# Editing a minibinder against a Roseateles beta/gamma crystallin

An aspartate sits on one strand of the target, carrying a negative charge just two positions from a greasy leucine. It belongs to a beta/gamma crystallin from Roseateles, or possibly one domain of that protein, and the binder is a helical minibinder of 86 residues.

Target sequence: MNSPLICAGLGLLALGTAHAELVDIRWNDAGRFEYQAQIAPAKFAEVCGKLGKGQRVDWSFRAERPTQFNIHYHESKQVVYPAKVDGASAAEGQLNPALDQDFCWMWSNKTDKPIALTLTLQR

Starting binder: SEEVLEELEELLDDFEEKFMKKKEVEEEELEEAAEIIANFVVENGLYTEENSREELLELFQKVNFYPYPRILYKIIEKALEKILSQ

The two are predicted to dock like this:
Amino acid sequence: MNSPLICAGLGLLALGTAHAELVDIRWNDAGRFEYQAQIAPAKFAEVCGKLGKGQRVDWSFRAERPTQFNIHYHESKQVVYPAKVDGASAAEGQLNPALDQDFCWMWSNKTDKPIALTLTLQR
Amino acid sequence: SEEVLEELEELLDDFEEKFMKKKEVEEEELEEAAEIIANFVVENGLYTEENSREELLELFQKVNFYPYPRILYKIIEKALEKILSQ
């Protein structure tokens, strides 16, 4: 946004978020992760972490406007969706991983307005 | 063109398949993949100085916000950097 600062690198790409916000889960001492983001128009946010089989995670989110939401993991070229909702401003659930895998919570903003998002994960 | 965009999608699918089979990927492999993608975009006119930054980003996200694996997002980020640094 700053012109020579594009210089904070050659633009936003230097921040690793040129097309999306990709965030790793960081559990606190209570096994809790709280995350807040502003999802720009035509962008998404994604929060991922490695979970072991049976490592249950309680999750909840609230978004300012409906988003396209999913929880997914990759298995070879396939994407598996433990949860997928087209248009939700709030949801909650429990993820019980069936395998050791990198699991991602993802929200997409297909609107022309920013969307504020709050996520809570509890292991 | 639509044919060139389909070829880009196939290129991304090929890298996805290649890297998802690997337990460890070297940084040099990520750089090589990013260079190939960046060259494809530039050589086929998918991005020129008349395009906005958002149009370039949409090139990789335009279909249903497909959840690419994180390794592919890393490669795409490197490719965007290479395209924009020219």

Every structure and binding outcome here is computed, and none is measured. Each round is compared with the working design, the best binder so far. At the outset that is the starting binder, which the prediction cannot place on the target with confidence.

## Round 1: L80H

L80H, in the binder's fourth helix, is predicted to weaken binding. It exchanges a hydrophobic side chain for a more polar ring, but neither version has a reliable pose, so contacts cannot explain the result. Leu80 stays.

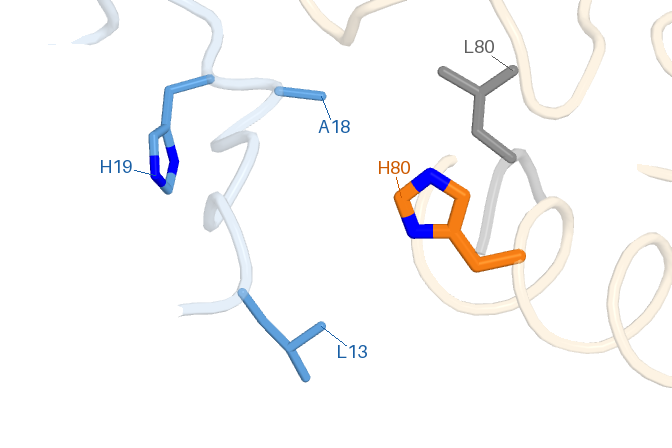
L80H near target Leu13, Ala18 and His19, with the old side chain gray, the new one orange and the target's residues blue. Here and below, any dashes link polar atoms that lie close in one sampled model; the text follows the consensus of the predictions, so the two can differ.

## Round 2: P67W

For P67W, in the loop before the fourth helix, the predicted effect is negative. Proline restricts the backbone, whereas tryptophan frees it and adds a bulky ring. Either change could matter, but the placement remains uncertain before and after. The edit is dropped.

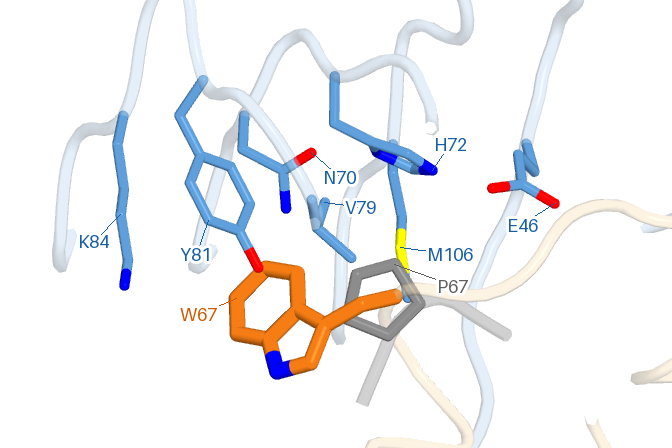
P67W with target residues including His72, Val79, Tyr81 and Met106.

## Round 3: L57E

L57E, in the third helix, is predicted to strengthen binding. The binder now settles into a credible pose, in which Glu57 forms a salt bridge with target Lys43. Leucine cannot offer this pairing of opposite charges, which may help orient the binder. This variant becomes the working design.

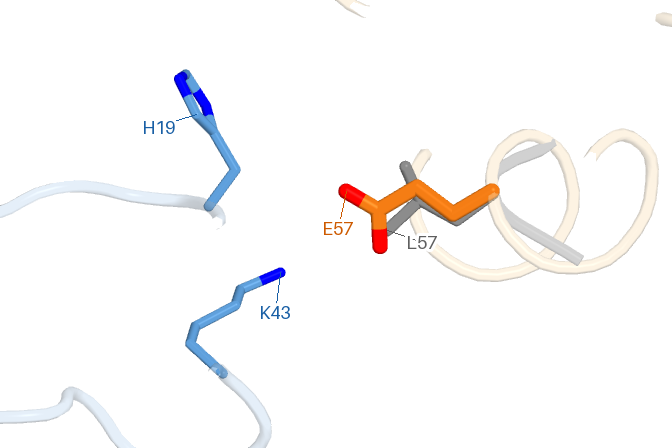
L57E near target His19 and Lys43, with the old binder laid onto the new pose.

## Round 4: R70K

The predicted effect of R70K, in the fourth helix, is negative. Binder Arg70 rests against target Leu22 and Cys48, hydrogen-bonds to the backbone of Val23 and Glu46, and forms salt bridges with Asp24 and Glu46. With lysine, the pose becomes uncertain.

Both side chains are positive, so charge alone seems insufficient. Arginine's flat guanidinium group can donate hydrogen bonds in several directions, an arrangement that lysine's amine probably cannot match. Arg70 stays.

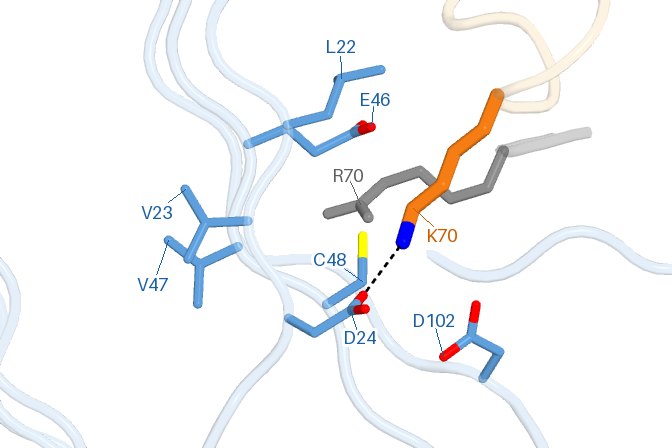
R70K among target residues including Leu22, Asp24, Glu46 and Cys48.

## Round 5: R70E

R70E is predicted to weaken binding sharply. No dependable pose survives the charge reversal. Glutamate would face the acidic target residues Asp24 and Glu46, and it cannot donate arginine's hydrogen bonds to the backbone, so repulsion likely compounds the lost contacts. The edit is discarded.

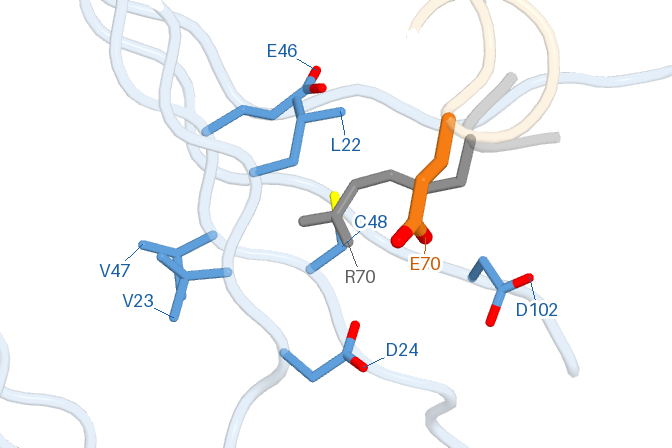
R70E with target Leu22, Val23, Asp24 and Glu46 among the residues drawn.

## Round 6: E77R

With E77R, further along the fourth helix, the predicted effect is negative. Binder Glu77 has no lasting contact, while Arg77 makes a salt bridge with target Glu21. Meanwhile binder Arg70 gains a bridge to Asp102, but loses its bridge to Glu46 and its hydrogen bonds to the Val23 and Glu46 backbone.

The new pairs may not repay that disturbance, which is why an edit should be read across the whole interface. Glu77 is retained.

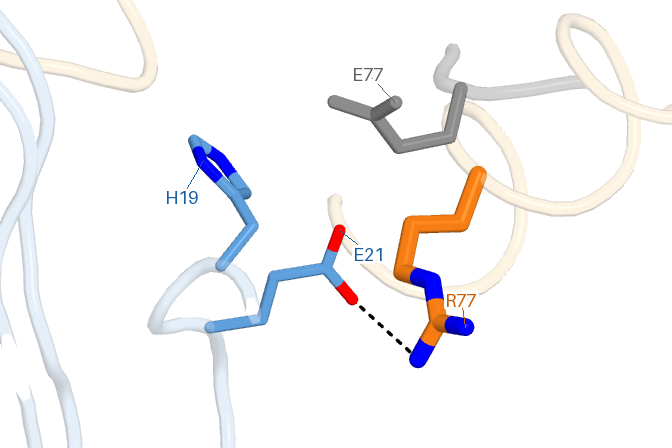
E77R beside target His19 and Glu21.

## Round 7: R70Q and E77K

Together, R70Q and E77K are predicted to weaken binding greatly. The binder can no longer be placed reliably. Glutamine can hydrogen-bond but lacks the charge behind Arg70's salt bridges, while Lys77 replaces a residue with no stable contact. The earlier rounds cast suspicion on losing Arg70, though this pair does not separate the two effects. Neither edit is kept.

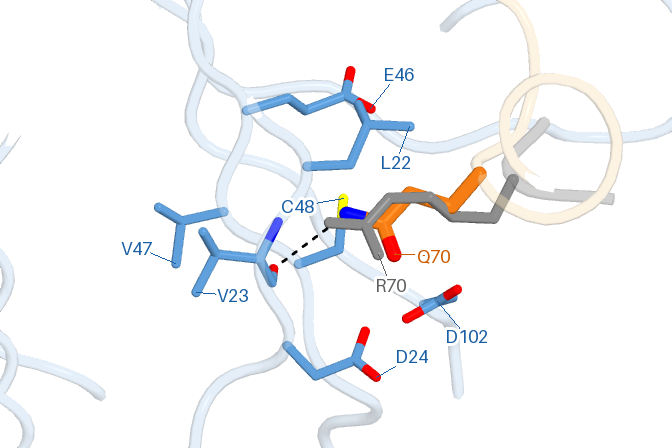
R70Q near target residues including Leu22, Asp24, Glu46 and Asp102.

## Round 8: M20S and F65P

M20S, in the first helix, and F65P, in the loop before the fourth, are jointly predicted to strengthen binding. Neither Met20 nor Ser20 holds a contact with the target. Phe65 leans on target Lys77, a contact that Pro65 does not maintain.

The binder shifts, bringing its Pro67 against target His74. Its Arg70 gives up the bonds to Val23 and Glu46, and now packs against Asp24 and hydrogen-bonds to the Cys48 backbone. A stiffer loop might favor this seating, but neither edit can be credited alone. Both enter the working design.

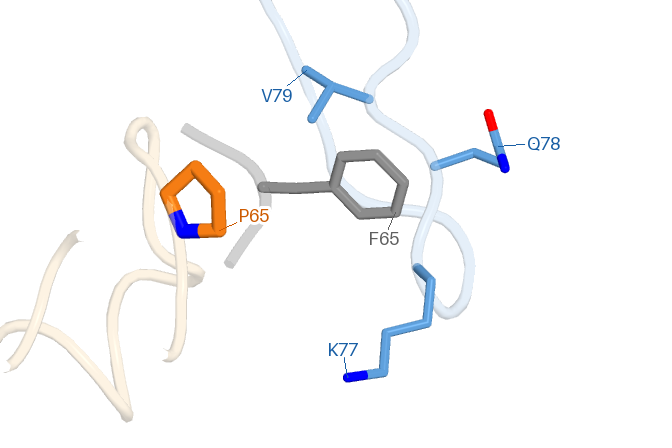
F65P next to target Lys77, Gln78 and Val79.

## Round 9: Y66V

The loop edit Y66V has a strongly negative predicted effect. Binder Tyr66 lies against target Phe44, whereas the shorter valine touches Met106 instead. Binder Pro67 also loses His74, and Arg70 loses its packing on Asp24 and its bond to the Cys48 backbone. The aromatic ring may help hold the loop in a way that a small, branched side chain cannot. Tyr66 stays.

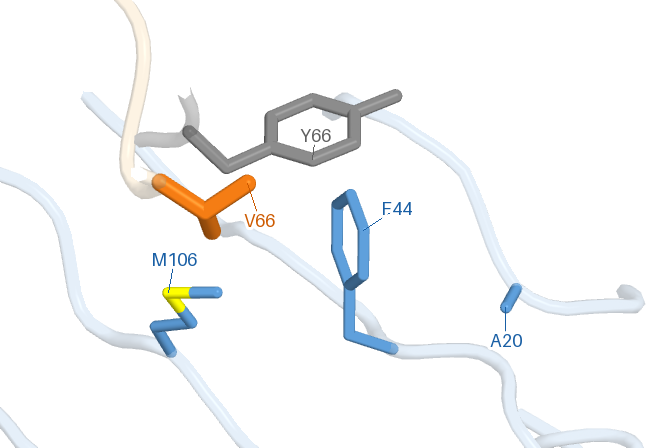
Y66V with target Ala20, Phe44 and Met106.

## Round 10: R53N

R53N, in the third helix, is predicted to weaken binding. Arg53 only grazes target Thr17, and asparagine makes no persistent contact, yet the pose moves. Binder Arg70 returns to Val23 and Glu46, giving up its Asp24 packing, Cys48 backbone bond and Asp102 salt bridge. That seating may be less favorable, although the local contacts do not explain the move. Arg53 is kept.

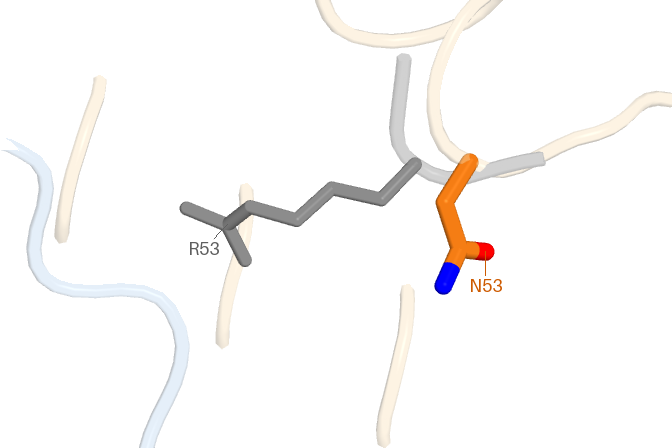
R53N with the old binder laid onto the new pose and no target residue close enough to draw.

## Round 11: P67Q and P69K

For the loop edits P67Q and P69K, the predicted effect is strongly negative. Binder Pro67 nestles against target His72, His74 and Val79, and Pro69 also meets His74. The variant has no trustworthy pose. Prolines supply both a compact nonpolar surface and a constrained backbone, and flexible polar replacements plausibly sacrifice both. The share of each edit is unknown, and both are dropped.

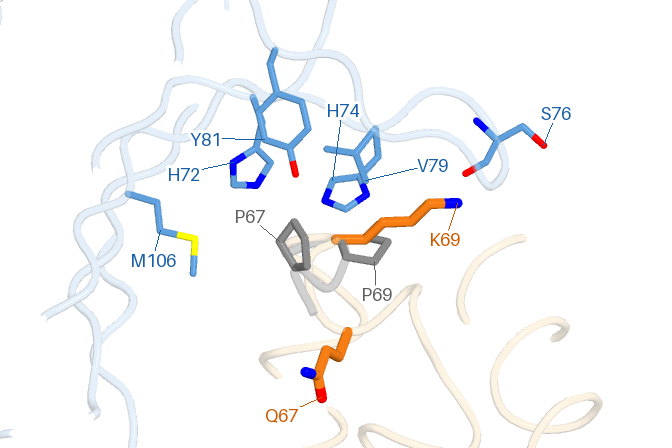
P67Q and P69K near target His72, His74 and Val79, with the variant laid onto the earlier design's pose.

## Round 12: E57L

E57L, which restores the starting residue, is predicted to weaken binding. By now Glu57 only brushes target Lys43, and leucine holds no contact. The pose shifts: binder Glu9 loses its salt bridge to target Lys77, and Arg70 loses its Asp24 packing and Cys48 backbone bond. New contacts from binder Asp13 to target Lys77, Arg70 to Val23 and Tyr73 to Glu46 apparently do not compensate. Glu57 stays, its charge perhaps useful even at a distance.

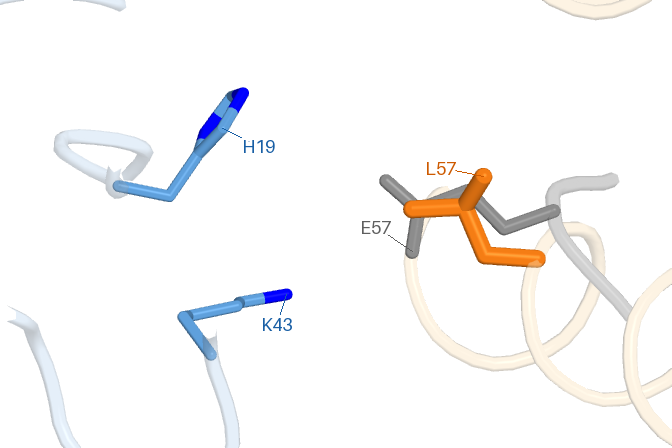
E57L near target His19 and Lys43.

## Round 13: E57R

E57R is predicted to weaken binding substantially. Arginine finds no regular partner in place of the faint contact with target Lys43, and binder Pro67 trades its packing on His74 for a backbone hydrogen bond. These small changes hardly explain so large a loss. Still, the preference for negative over neutral over positive at position 57 would fit a longer-range interaction with Lys43. The working design keeps glutamate.

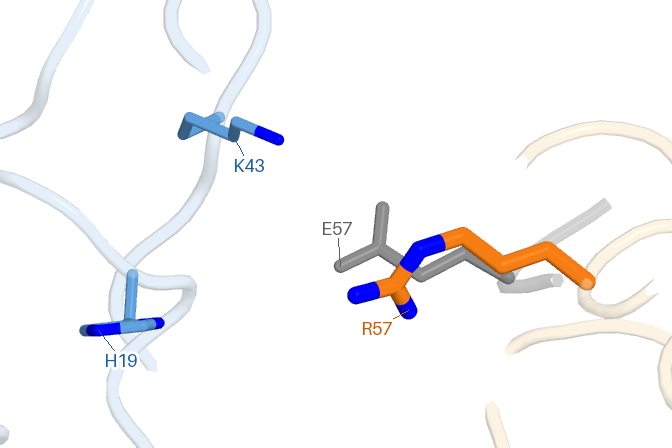
E57R in the neighborhood of target His19 and Lys43.

## Round 14: Y66W and P67N

Combining Y66W and P67N has a large negative predicted effect. Beforehand, binder Tyr66 meets target Phe44 and Pro67 covers His72, His74 and Val79; afterward, the pose is uncertain. Tryptophan may be too bulky, asparagine may loosen the loop, or both. Neither edit is carried forward.

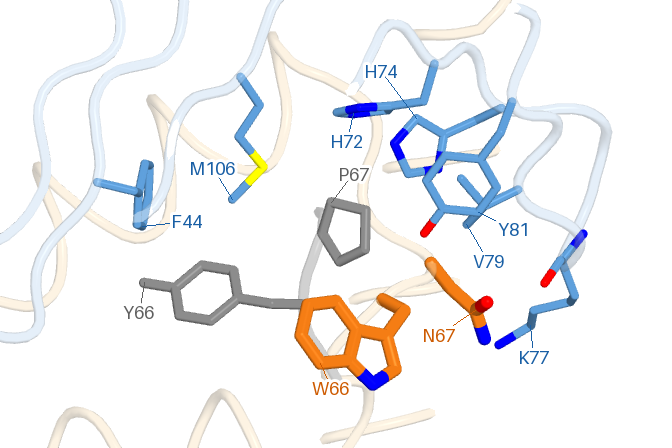
Y66W and P67N near target Phe44, His72, His74 and Val79, with the variant laid onto the earlier design's pose.

## Round 15: Y73R

Y73R, in the fourth helix, is predicted to weaken binding. Tyr73 packs against target Leu22. Arginine keeps that contact, reaches Phe44 and forms a salt bridge with Glu46. However, binder Arg70 loses its packing on Leu22 and Asp24, and Pro67 comes away from His74. The new arginine seems to gain its partners at its neighbors' expense, so Tyr73 remains.

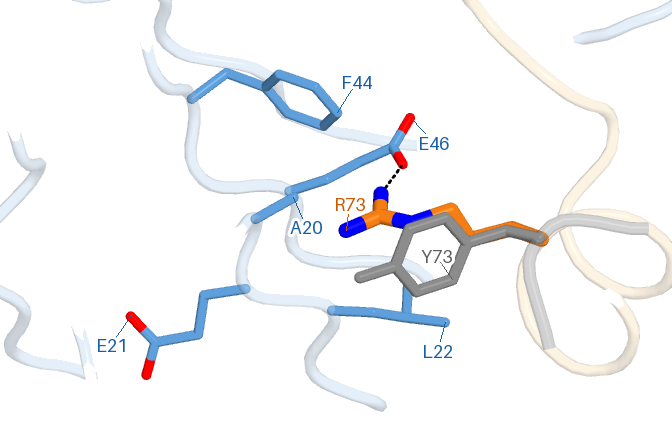
Y73R with target residues including Leu22, Phe44 and Glu46.

## Round 16: K23E

For K23E, in the loop after the first helix, the predicted effect is positive. Lys23 has a backbone hydrogen bond to target Lys50, while Glu23 has no sustained contact. Elsewhere, binder Pro65 settles against target Lys77, and Pro67 exchanges its packing on His74 for a backbone hydrogen bond. Binder Tyr66 leaves Phe44, and Tyr68 loses its backbone bond to His74.

These trades do not clearly explain the gain, though a negative charge may suit the vicinity of Lys50 better than a positive one. The edit joins the working design.

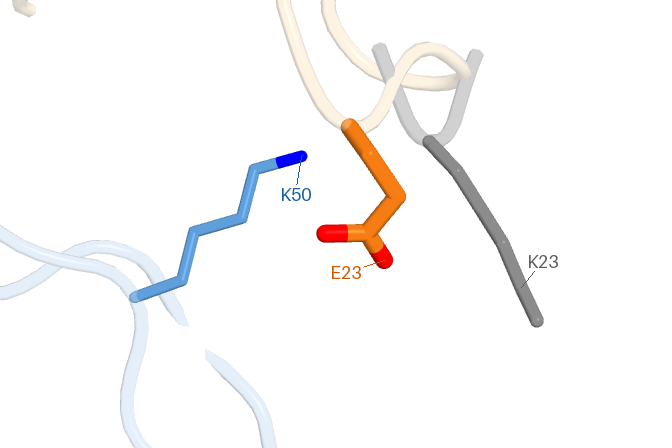
K23E beside target Lys50.

## Round 17: R70E

R70E, applied to this working design, is predicted to weaken binding severely. Binder Arg70 now packs among target Leu22, Asp24, Cys48 and Asp102, forms salt bridges with both aspartates and hydrogen-bonds to the Cys48 backbone. Glutamate again leaves no convincing pose, probably because it puts a negative charge between acidic residues. Arg70 stays.

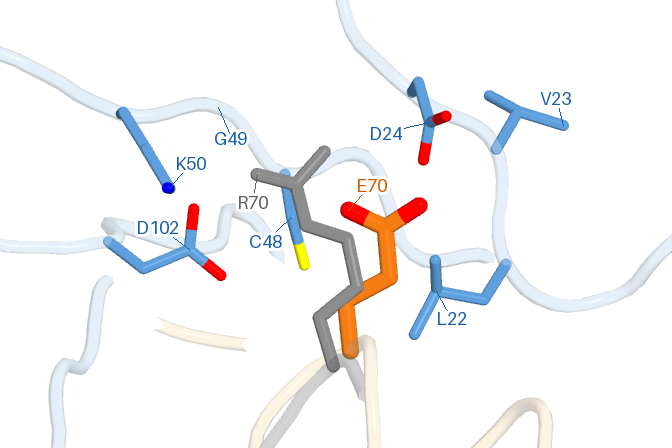
R70E near target Leu22, Asp24, Cys48 and Asp102, with the variant laid onto the earlier design's pose.

## The final design

The best design overall comes from round 16 and carries M20S, K23E, L57E and F65P. It has a confidently modelled interface and is predicted to bind far better than the starting binder.

Final binder: SEEVLEELEELLDDFEEKFSKKEEVEEEELEEAAEIIANFVVENGLYTEENSREELEELFQKVNPYPYPRILYKIIEKALEKILSQ

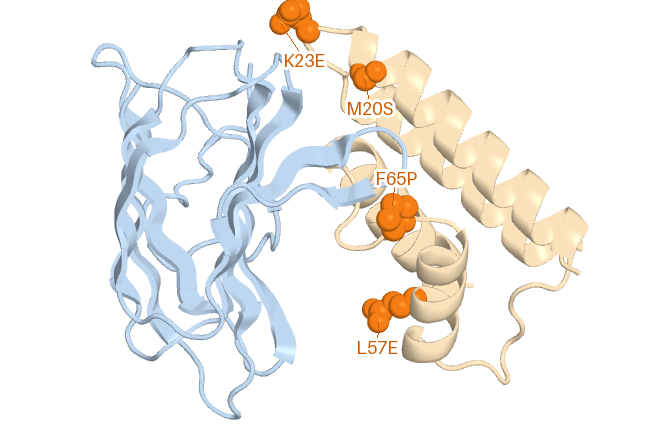
The whole final complex, with the target pale blue, the binder pale orange and the side chains that differ from the start as orange spheres.

## What this target wants from a binder

Above all, the predictions favor arginine at binder position 70, bridging target Asp24 and Asp102 while touching Leu22 and Cys48. Even lysine is predicted to serve less well. Beside it, aromatic Tyr73 covers target Leu22 and Phe44 and hydrogen-bonds to Glu21, and binder Lys74 adds a salt bridge to Asp24.

In the preceding loop, the predictions favor compact, rigid residues. Binder Pro67 packs against target His72, Val79 and Met106 and bonds to His74 through the backbone, Pro69 rests on His74, and Pro65 meets Lys77. Tyrosine is preferred to valine at position 66, although it holds no steady contact in the final model.

Around the edges, binder Glu9 and Asp13 pair with target Lys77, and binder Lys22 makes a backbone hydrogen bond to Lys50, though these positions go untested. Glutamate is favored at positions 23 and 57, even without firm contacts.

The predictions argue against replacing Arg70, loosening the proline-rich loop or putting a positive charge at position 57. They also disfavor arginine at binder positions 73 and 77, even though Glu77 ends up near the like charge of target Glu21. In both cases, a new salt bridge comes with lost contacts at Arg70 and weaker predicted binding.